The target is a P-II family nitrogen regulator from an Acholeplasmataceae bacterium.

Target sequence: MKAVVIVLNDLNYLDEVLEAFVRLGVEGATILDSYGMGKALRDSKSLNYLMKGSIERSIPKETESSKTIFSIVPDNEKADFLIKTIESILYRSESKLVGFLFSLPVSSINPIIKK

Starting antibody Fv, numbered sequentially along each chain: VH: QVQLVQSGAEVKKPGSSVKVSCKASGYTFTEYFMHWVRQAPGQGLEWIGYINPSNGDTEYNQKFKDKATITADESTNTAYMELSSLRSEDTAVYYCARSAGPFAYWGQGTLVTVSS VL: DIQMTQSPSTLSASVGDRVTITCSASSSIVELHWYQQKPGKAPKLLIYTISNLYSGVPARFSGSGSGTEFTLTISSLQPDDFATYYCHQTKSTPLTFGQGTKVEVK

Backbone model:
């Protein structure tokens, strides 16, 4: 059982990523608004001084706004099909930084469902 | 071990109907879509439709929308496809296949022969 | 609807030959899969999502391509590889297969 997590920077691909989830039968995903450390530093009145000089050059500008998409996939084979499909979709992007994905082992899932 | 076992071959007269079963084992039945594929003698593969066993949702190839009805029974882990108003051109092997994108597991096929 | 066109329809080859089969989609996709089918048997998945070798499939099989053009390659044909091969798209419904390519002994 794995959590599949996608940090998506090229938001032109959001709809295609979600379509892939549906087509592979992964019916549930959580979508979070997210942003990288570079944006957090630039927008901070107390920390924006850190974005000057060499530190600014080391933090990618393209991490400014993103979506983080995740789902729990019970079957490892299904998770692999999903991961390979999303990788193939995102490798088509013309952007220098499209995003990244990873998976984590999940020990349990506990749906909270009322009668 | 994932296994899809289909019902046996059928010989039917034109105008009748047939219901093919596909019993799944070795996985959680509701986690995967079940598809049906037709192969006429000596011909290629043709997608009929699918069911999502978790909610009963279906989608059909328009060619088969008035011919095929796909259902599932969670209590028996079995998908069904009913073909109505059979004609000789419905003679084919019918496969069920489990999908999560690619069709990694297939049933053994059910030959349906429609003869006058 | 996405049409899938395979070529050739039939290919004669000898054991040891390098075999290539092509598949053309009417629109750009990544959800492209390859299957092997022998007479009287269900298809078997070989390659999923263009280039990923399915578990248990011999390493002599490979897939490549992008956009609308895709290739299945058998690097050194073995006796077990004489069969019919299909490409398949799962991007959008209706799901569609190529017409098939029969690989037969020369």
């Amino acid at each position: 059982m794995k959590a599949v997590v996608i940090v998506l920077n090229d938001l032109n691909y959001l709809d295609e990523v979600l379509e892939a989830f549906v087509r592979l039968g992964v019916e549930g995903a959580t979508i979070l608004d997210s942003y990288g450390m570079g944006k957090a530093l630039r927008d901070s009145k107390s920390l924006n001084y850190l974005m000057k000089g060499s530190i600014e050059r080391s933090i990618p500008k393209e991490t400014e706004s993103s979506k983080t998409i995740f789902s729990i996939v019970p079957d490892n084979e299904k998770a692999d099909f999903l991961i390979k499909t999303i990788e193939s979709i995102l490798y088509r992007s013309e952007s220098k930084l499209v995003g990244f994905l990873f998976s984590l082992p999940v020990s349990s899932i506990n749906p909270i469902i009322k009668k | 071990q994932v296994q899809l076992v289909q019902s046996g071959a059928e010989v039917k007269k034109p105008g009748s109907s047939v219901k093919v079963s596909c019993k799944a084992s070795g996985y959680t039945f509701t986690e995967y879509f079940m598809h049906w594929v037709r192969q006429a003698p000596g011909q290629g593969l043709e997608w009929i439709g699918y069911i999502n066993p978790s909610n009963g949702d279906t989608e059909y190839n328009q060619k088969f929308k008035d011919k095929a009805t796909i259902t599932a029974d969670e209590s028996t882990n079995t998908a069904y496809m009913e073909l109505s108003s059979l004609r000789s051109e419905d003679t084919a092997v019918y496969y069920c296949a489990r999908s999560a994108g690619p069709f990694a597991y297939w049933g053994q096929g059910t030959l349906v022969t429609v003869s006058s | 609807d996405i049409q899938m066109t395979q070529s050739p329809s039939t290919l004669s080859a000898s054991v040891g030959d390098r075999v290539t089969i092509t598949c053309s989609a009417s629109s750009s996709i990544v959800e492209l899969h390859w299957y092997q089918q022998k007479p009287g048997k269900a298809p078997k998945l070989l390659i999923y999502t263009i280039s990923n070798l399915y578990s248990g499939v011999p390493a002599r099989f490979s897939g490549s391509g992008s956009g609308t053009e895709f290739t299945l390659t058998i690097s050194s044909l073995q006796p077990d590889d004489f069969a019919t091969y299909y490409c398949h798209q799962t991007k959008s419904t209706p799901l569609t297969f190529g017409q098939g390519t029969k690989v037969e002994v020369k």

All structures and binding effects here are computed, and none has been measured.

The first trial is heavy-chain F33Y, and predicted binding goes up. Phe33, in CDR-H1, rests against the target's Gly25. Tyrosine keeps that contact and adds a hydrogen bond to the backbone of target Val22. The likely benefit is that the ring stays against the glycine while the new hydroxyl reaches a polar partner. This variant becomes the incumbent, the best design so far, on which further edits are made.

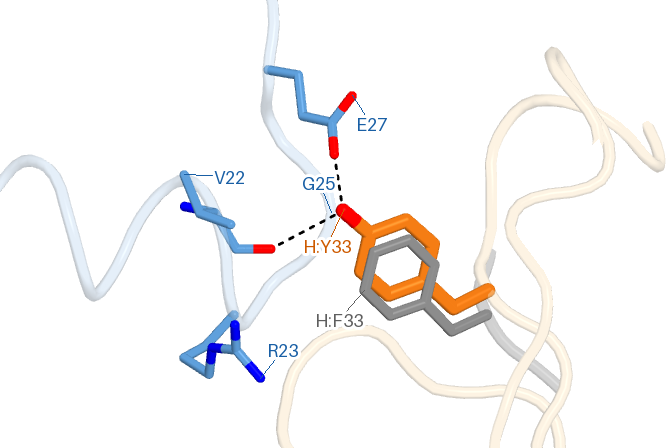
Heavy-chain F33Y beside target Val22, Arg23, Gly25 and Glu27, with the old side chain gray, the new one orange and the target's residues blue. The close-ups each come from a single predicted structure, whose polar contacts are dashed; the description keeps to bonds found in a majority of the models.

The variant combining heavy-chain Y33F and A100G with light-chain Y54L and T93L is predicted to bind far worse. Phe33 gives up the bond to Val22, and Gly100 loses alanine's packing against target Lys78 and Phe81. Light-chain Leu54 still meets Phe81 but cannot hydrogen bond to target Glu77 as tyrosine did. Leu93 gains contact with target Arg23, apparently too little to compensate. The incumbent stays.

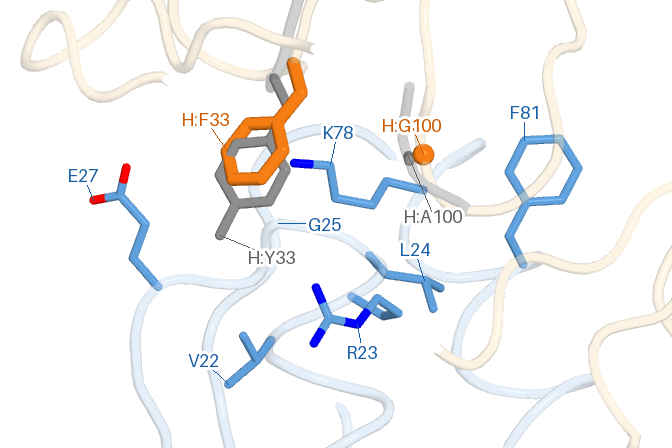
Heavy-chain Y33F and A100G, with target Val22, Gly25, Lys78 and Phe81.

Computed for heavy-chain A100G alone: weaker binding. The methyl group of Ala100, in CDR-H3, lies against target Lys78 and Phe81, whereas glycine only grazes Leu24 and Phe81. Lost packing and a more flexible loop could both contribute, so alanine stays for now. The drop is smaller than in the previous trial, which suggests that the other edits there did harm too.

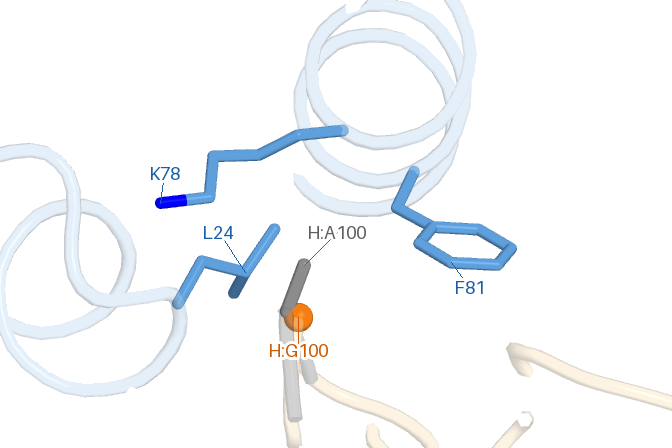
Heavy-chain A100G near target Leu24, Lys78 and Phe81.

With heavy-chain E31R and Y32V plus light-chain Y48I and Y54R, the predicted interaction suffers badly. The variant cannot be placed reliably on the target, so only the old contacts offer clues. The replaced tyrosines hydrogen bonded to acidic target residues: Tyr32 to Asp75, Tyr48 to Asp80 and Tyr54 to Glu77. Their rings also supplied packing around Lys78 and Phe81. Removing them together plausibly costs too much, and the edits are dropped.

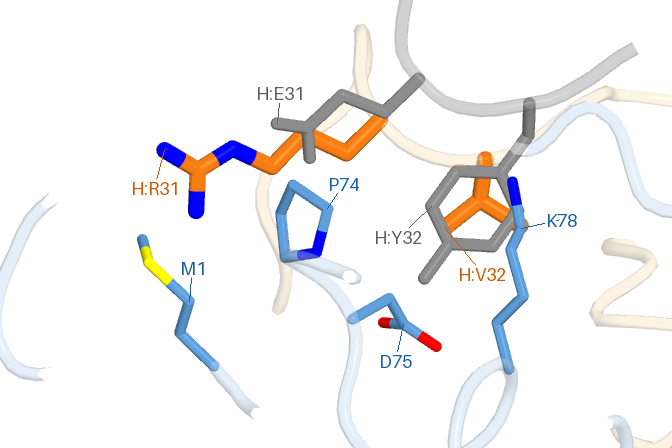
Heavy-chain E31R and Y32V, with target Pro74, Asp75 and Lys78.

For heavy-chain Y33V, modelled binding falls steeply. Tyr33 reached both Gly25 and the Val22 backbone, while valine makes no lasting contact with the target. It is probably just too short. Phenylalanine at least preserved the Gly25 contact, so both ring and hydroxyl appear useful, and tyrosine is kept.

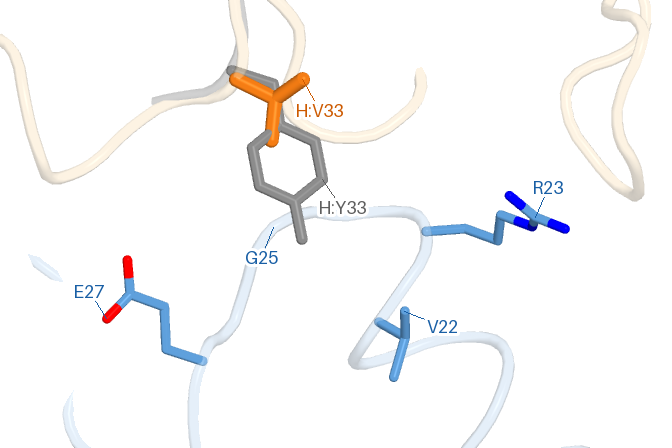
Heavy-chain Y33V opposite target Val22, Arg23, Gly25 and Glu27.

The variant with heavy-chain E31F and Y105I and light-chain N52A and K91P is expected to bind much less well. Its position on the target is uncertain. In the incumbent, Glu31 touches target Pro74, Tyr105 hydrogen bonds to Glu77, Asn52 lies against Lys84, and Lys91 forms a salt bridge with Glu16. The new side chains cannot reproduce those polar bonds, and proline may distort CDR-L3, but no one edit can be blamed. None is kept.

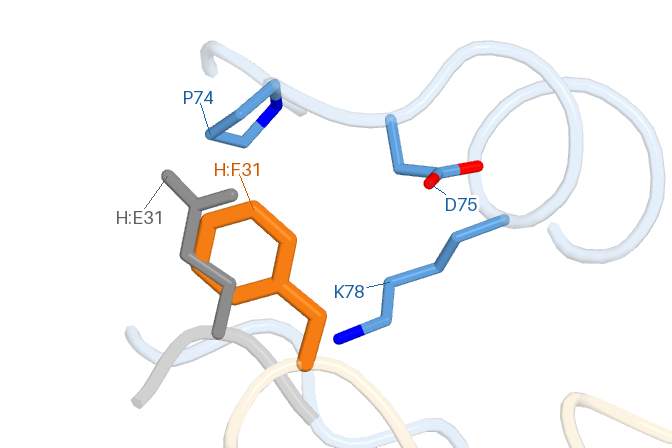
Heavy-chain E31F near target Pro74, Asp75 and Lys78.

Computed for heavy-chain E31S and Y105R with light-chain V30S and T49V: tighter binding. Arg105 turns tyrosine's hydrogen bond with target Glu77 into a salt bridge. Heavy-chain Ser31 retains the Pro74 contact and the backbone bond to Lys78, while removing a negative charge near target Asp75. On the light chain, Ser30 adds a backbone hydrogen bond to target Ser88 and contact with Ile89, and Val49 extends its packing from Lys84 to Thr85. Lys91 loses its bridge to Glu16. The credit belongs to the set, which becomes the incumbent.

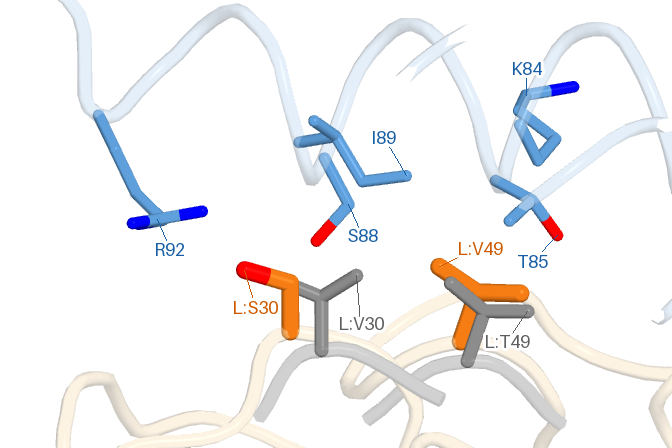
Light-chain V30S and T49V along target Lys84, Thr85, Ser88, Ile89 and Arg92.

Under heavy-chain P102S and A104M plus light-chain Y48L and T90I, the computed interaction suffers severely. No dependable binding geometry emerges. Pro102, Ala104 and Tyr48 all sat against target Phe81, while Thr90 only brushed Arg23. Changing so much of the lining around that phenylalanine may spoil its fit, and losing proline could loosen CDR-H3. The incumbent is unchanged.

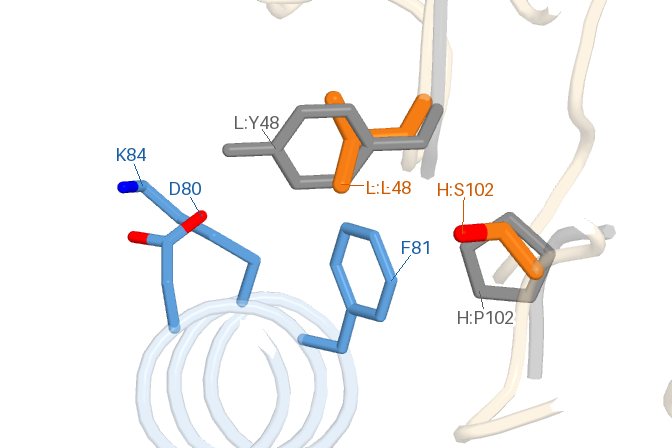
Light-chain Y48L and heavy-chain P102S laid onto the incumbent's pose, with target Asp80, Phe81 and Lys84.

For light-chain Y48F, predicted binding is essentially level. This framework tyrosine hydrogen bonds to target Asp80 and lies against Asp80, Phe81 and Lys84. Phenylalanine loses the bond but keeps the packing, and light-chain Ser30 picks up a hydrogen bond to target Arg92. Unlike the hydroxyl of heavy-chain Tyr33, this one looks dispensable. With no clear gain, the incumbent stays.

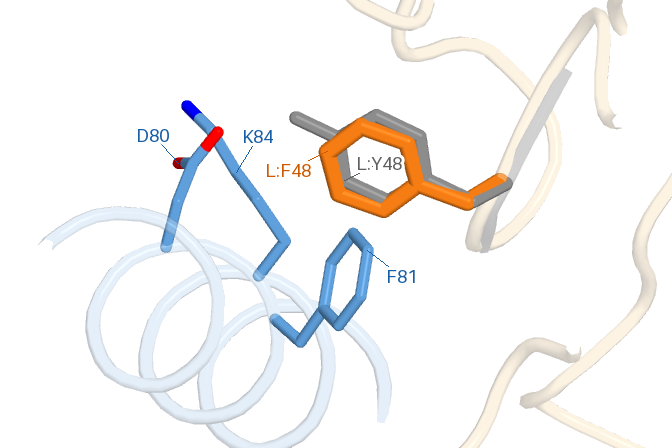
Light-chain Y48F beside target Asp80, Phe81 and Lys84.

The light-chain Y48M variant is predicted to bind far more weakly. Methionine touches Phe81 but loses Asp80 and Lys84, and light-chain Tyr54 also loses its bond to Glu77. Since phenylalanine was tolerated, the missing hydroxyl is an unlikely cause. The position seems to need a broad, rigid ring that a flexible hydrophobic chain cannot replace. The edit is discarded.

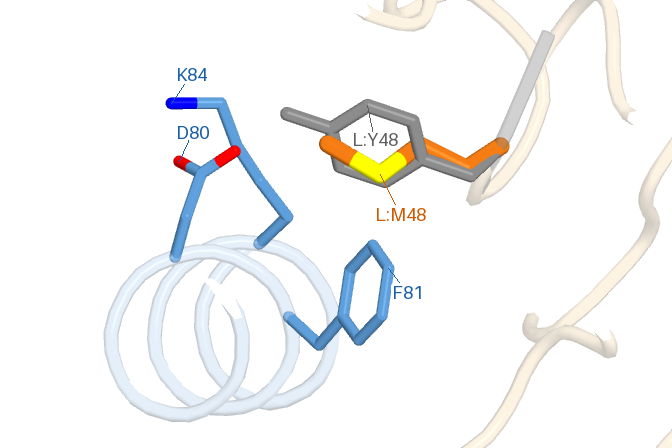
Light-chain Y48M with target Asp80, Phe81 and Lys84.

Computed for heavy-chain Y33M with light-chain N52D, Y54R and K91W: much weaker binding. The model gives no trustworthy arrangement of the complex. Asp52 might have suited target Lys84, and Arg54 might have suited Glu77, but the set removes the rings that met Gly25 and Phe81 and puts a bulky tryptophan where Lys91 made a backbone bond to Arg23. Losing Tyr33 is a reasonable suspect, given the valine result. Nothing carries forward.

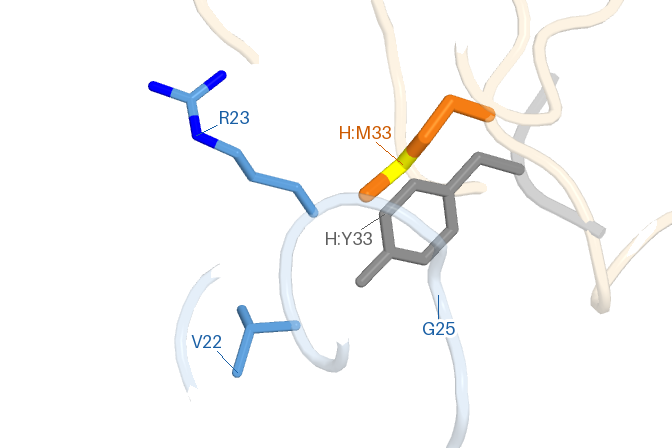
Heavy-chain Y33M near target Val22, Arg23 and Gly25.

With heavy-chain R105Y and light-chain E31L, V49T and Y54L, the modelled interaction suffers. Tyr105 reduces the Glu77 salt bridge to a hydrogen bond, and Leu54 loses its own bond to that residue. Leu31 trades glutamate's salt bridge with target Arg23 for simple packing. Thr49 gains a hydrogen bond to Thr85 but leaves Lys84, and heavy-chain Tyr33 slips off Val22 and Gly25. New hydrogen bonds from light-chain Ser30 and Asn52 apparently do not cover these losses, so the incumbent holds.

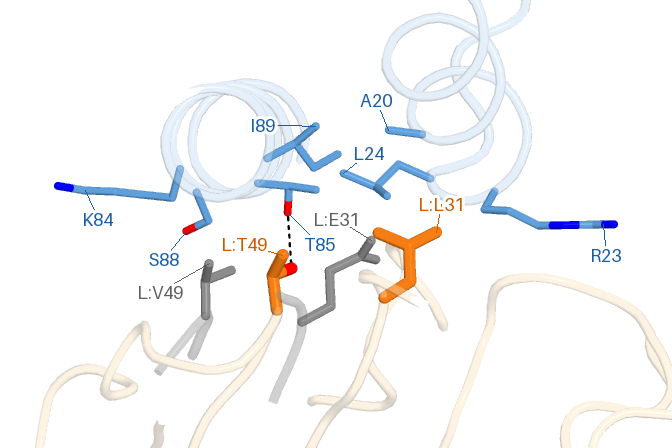
Light-chain E31L and V49T, with target Arg23, Lys84, Thr85 and Ser88.

For heavy-chain Y33K and R98K with light-chain S30T and N52W, predicted binding drops sharply. The new contacts are unknown because the variant has no well-defined placement. Tyr33's ring is gone again, and lysine may not reproduce Arg98's salt bridge to target Glu77 despite having the same charge. Thr30 and Trp52 add bulk beside the target helix bearing Lys84 and Ser88. These effects cannot be separated, and the set is dropped.

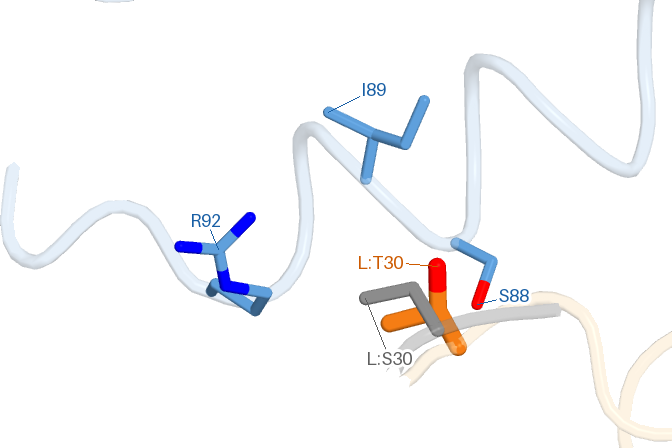
Light-chain S30T laid onto the incumbent's pose, with target Ser88, Ile89 and Arg92.

The variant with heavy-chain N52K and A100G and light-chain L32F and Y48F is predicted to bind better. The contacts do not really explain why. Lys52 loses asparagine's hydrogen bond to target Glu27, Gly100 only skims the surface, and position 32 makes no consistent target contact before or after. Phe48 holds Phe81 and Lys84, and light-chain Leu45 now joins it against Phe81. A100G was unfavorable alone and Y48F neutral, so an indirect change in how the chains sit is possible. All four edits enter the new incumbent.

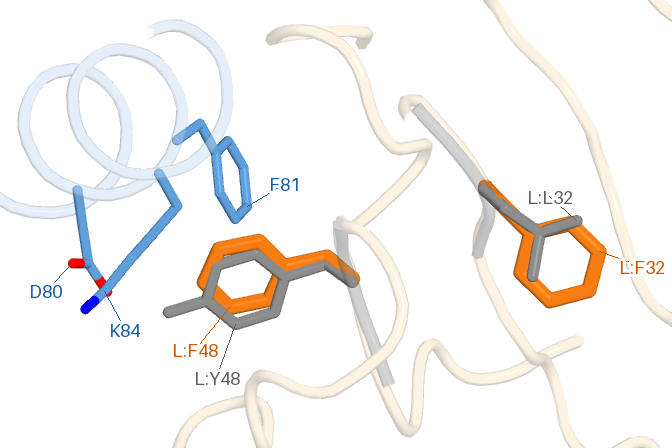
Light-chain Y48F and L32F, with target Asp80, Phe81 and Lys84.

Computed for light-chain S30V, F48L, V49I and K91R: greatly weakened binding. Val30 cannot make serine's hydrogen bond to target Ser88. Leu48 keeps Phe81 but loses Lys84, much as methionine did, while Ile49 keeps valine's contacts. Arg91 gains a salt bridge to target Glu19 and a backbone bond to Arg23, yet remains close to Arg23's positive charge. Leu45 also leaves Phe81, and heavy-chain Tyr33 loses its Val22 bond. The result fits a need for a ring at 48 without isolating it, and the incumbent stays.

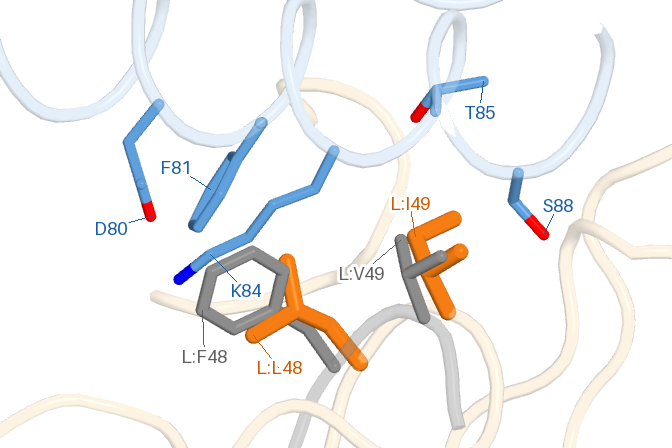
Light-chain V49I and F48L along target Asp80, Phe81, Lys84, Thr85 and Ser88.

With light-chain T90D, the predicted interaction suffers. Thr90, in CDR-L3, only brushes target Arg23, and aspartate grazes Arg23 and Leu24 without forming a salt bridge. Arg23 instead switches partners from light-chain Glu31 to heavy-chain Glu59, and Glu31 ends up near the like-charged target Glu16. The added acid seems to disturb an existing charge pairing, so threonine is retained.

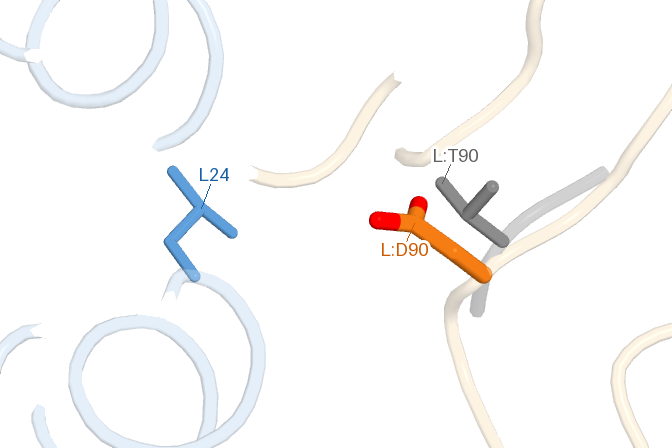
Light-chain T90D next to target Leu24.

For light-chain N52G, computed binding hardly moves. Asn52, in CDR-L2, leans on target Lys84. Glycine gives up most of that contact, but neighboring Ser51 gains a hydrogen bond to the lysine. Either asparagine contributes little or the new bond offsets its loss. The edit is not adopted.

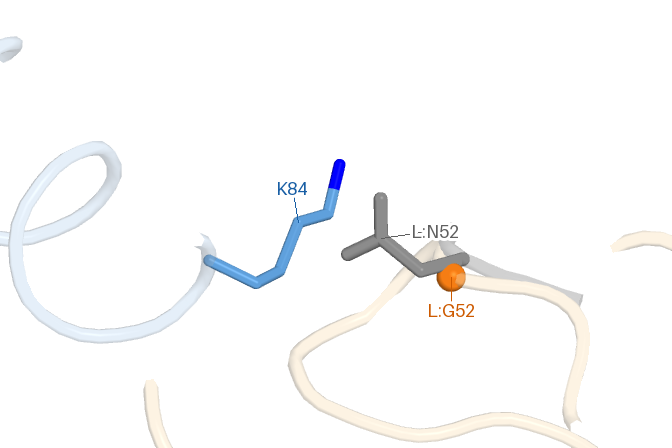
Light-chain N52G beside target Lys84.

The best design overall is therefore the incumbent from the fourteenth trial. It carries heavy-chain E31S, F33Y, N52K, A100G and Y105R, and light-chain V30S, L32F, Y48F and T49V. It is predicted to bind far better than the starting design, with a confidently modelled interface.

Final sequence: VH: QVQLVQSGAEVKKPGSSVKVSCKASGYTFTSYYMHWVRQAPGQGLEWIGYIKPSNGDTEYNQKFKDKATITADESTNTAYMELSSLRSEDTAVYYCARSGGPFARWGQGTLVTVSS VL: DIQMTQSPSTLSASVGDRVTITCSASSSISEFHWYQQKPGKAPKLLIFVISNLYSGVPARFSGSGSGTEFTLTISSLQPDDFATYYCHQTKSTPLTFGQGTKVEVK

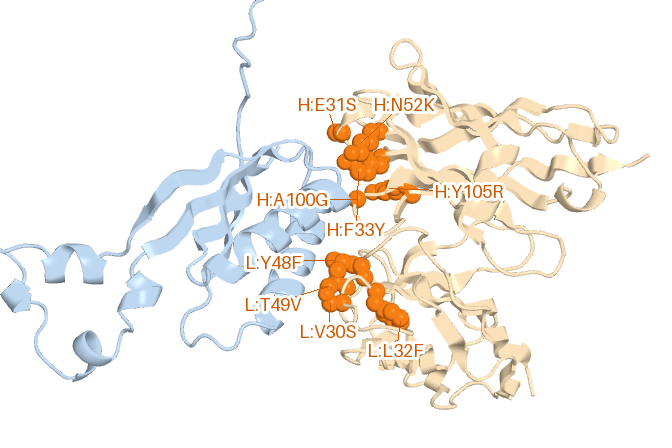
The whole final complex, with the target pale blue, the binder pale orange and the side chains that differ from the start as orange spheres.

The predictions favor a binder that surrounds target Phe81 and supplies polar partners on either side. Heavy-chain Pro102 and Ala104 and light-chain Leu45, Phe48 and Tyr54 line that site. Light-chain position 48 does best with an aromatic ring spanning Phe81 and Lys84, and its hydroxyl is optional. Heavy-chain position 33 favors tyrosine specifically, with its ring on Gly25 and its hydroxyl at the Val22 backbone. These two preferences have the firmest support, because they come from single edits.

Combined edits suggest the rest. Target Glu77 suits positive charges and hydrogen-bond donors, supplied by heavy-chain Arg98 and Arg105 and light-chain Tyr54. Heavy-chain Tyr32 bonds to Asp75, and light-chain Glu31 pairs with Arg23. Small polar side chains fit at heavy-chain 31, by Pro74, and light-chain 30, by Ser88, while valine at light-chain 49 covers Lys84 and Thr85.

The predictions argue against non-aromatic side chains at heavy-chain 33 or light-chain 48, aspartate at light-chain 90, and stripping several interface tyrosines at once. Glycine at heavy-chain 100 is favored only with the edits that accompanied it into the final design, and should be avoided as a change on its own.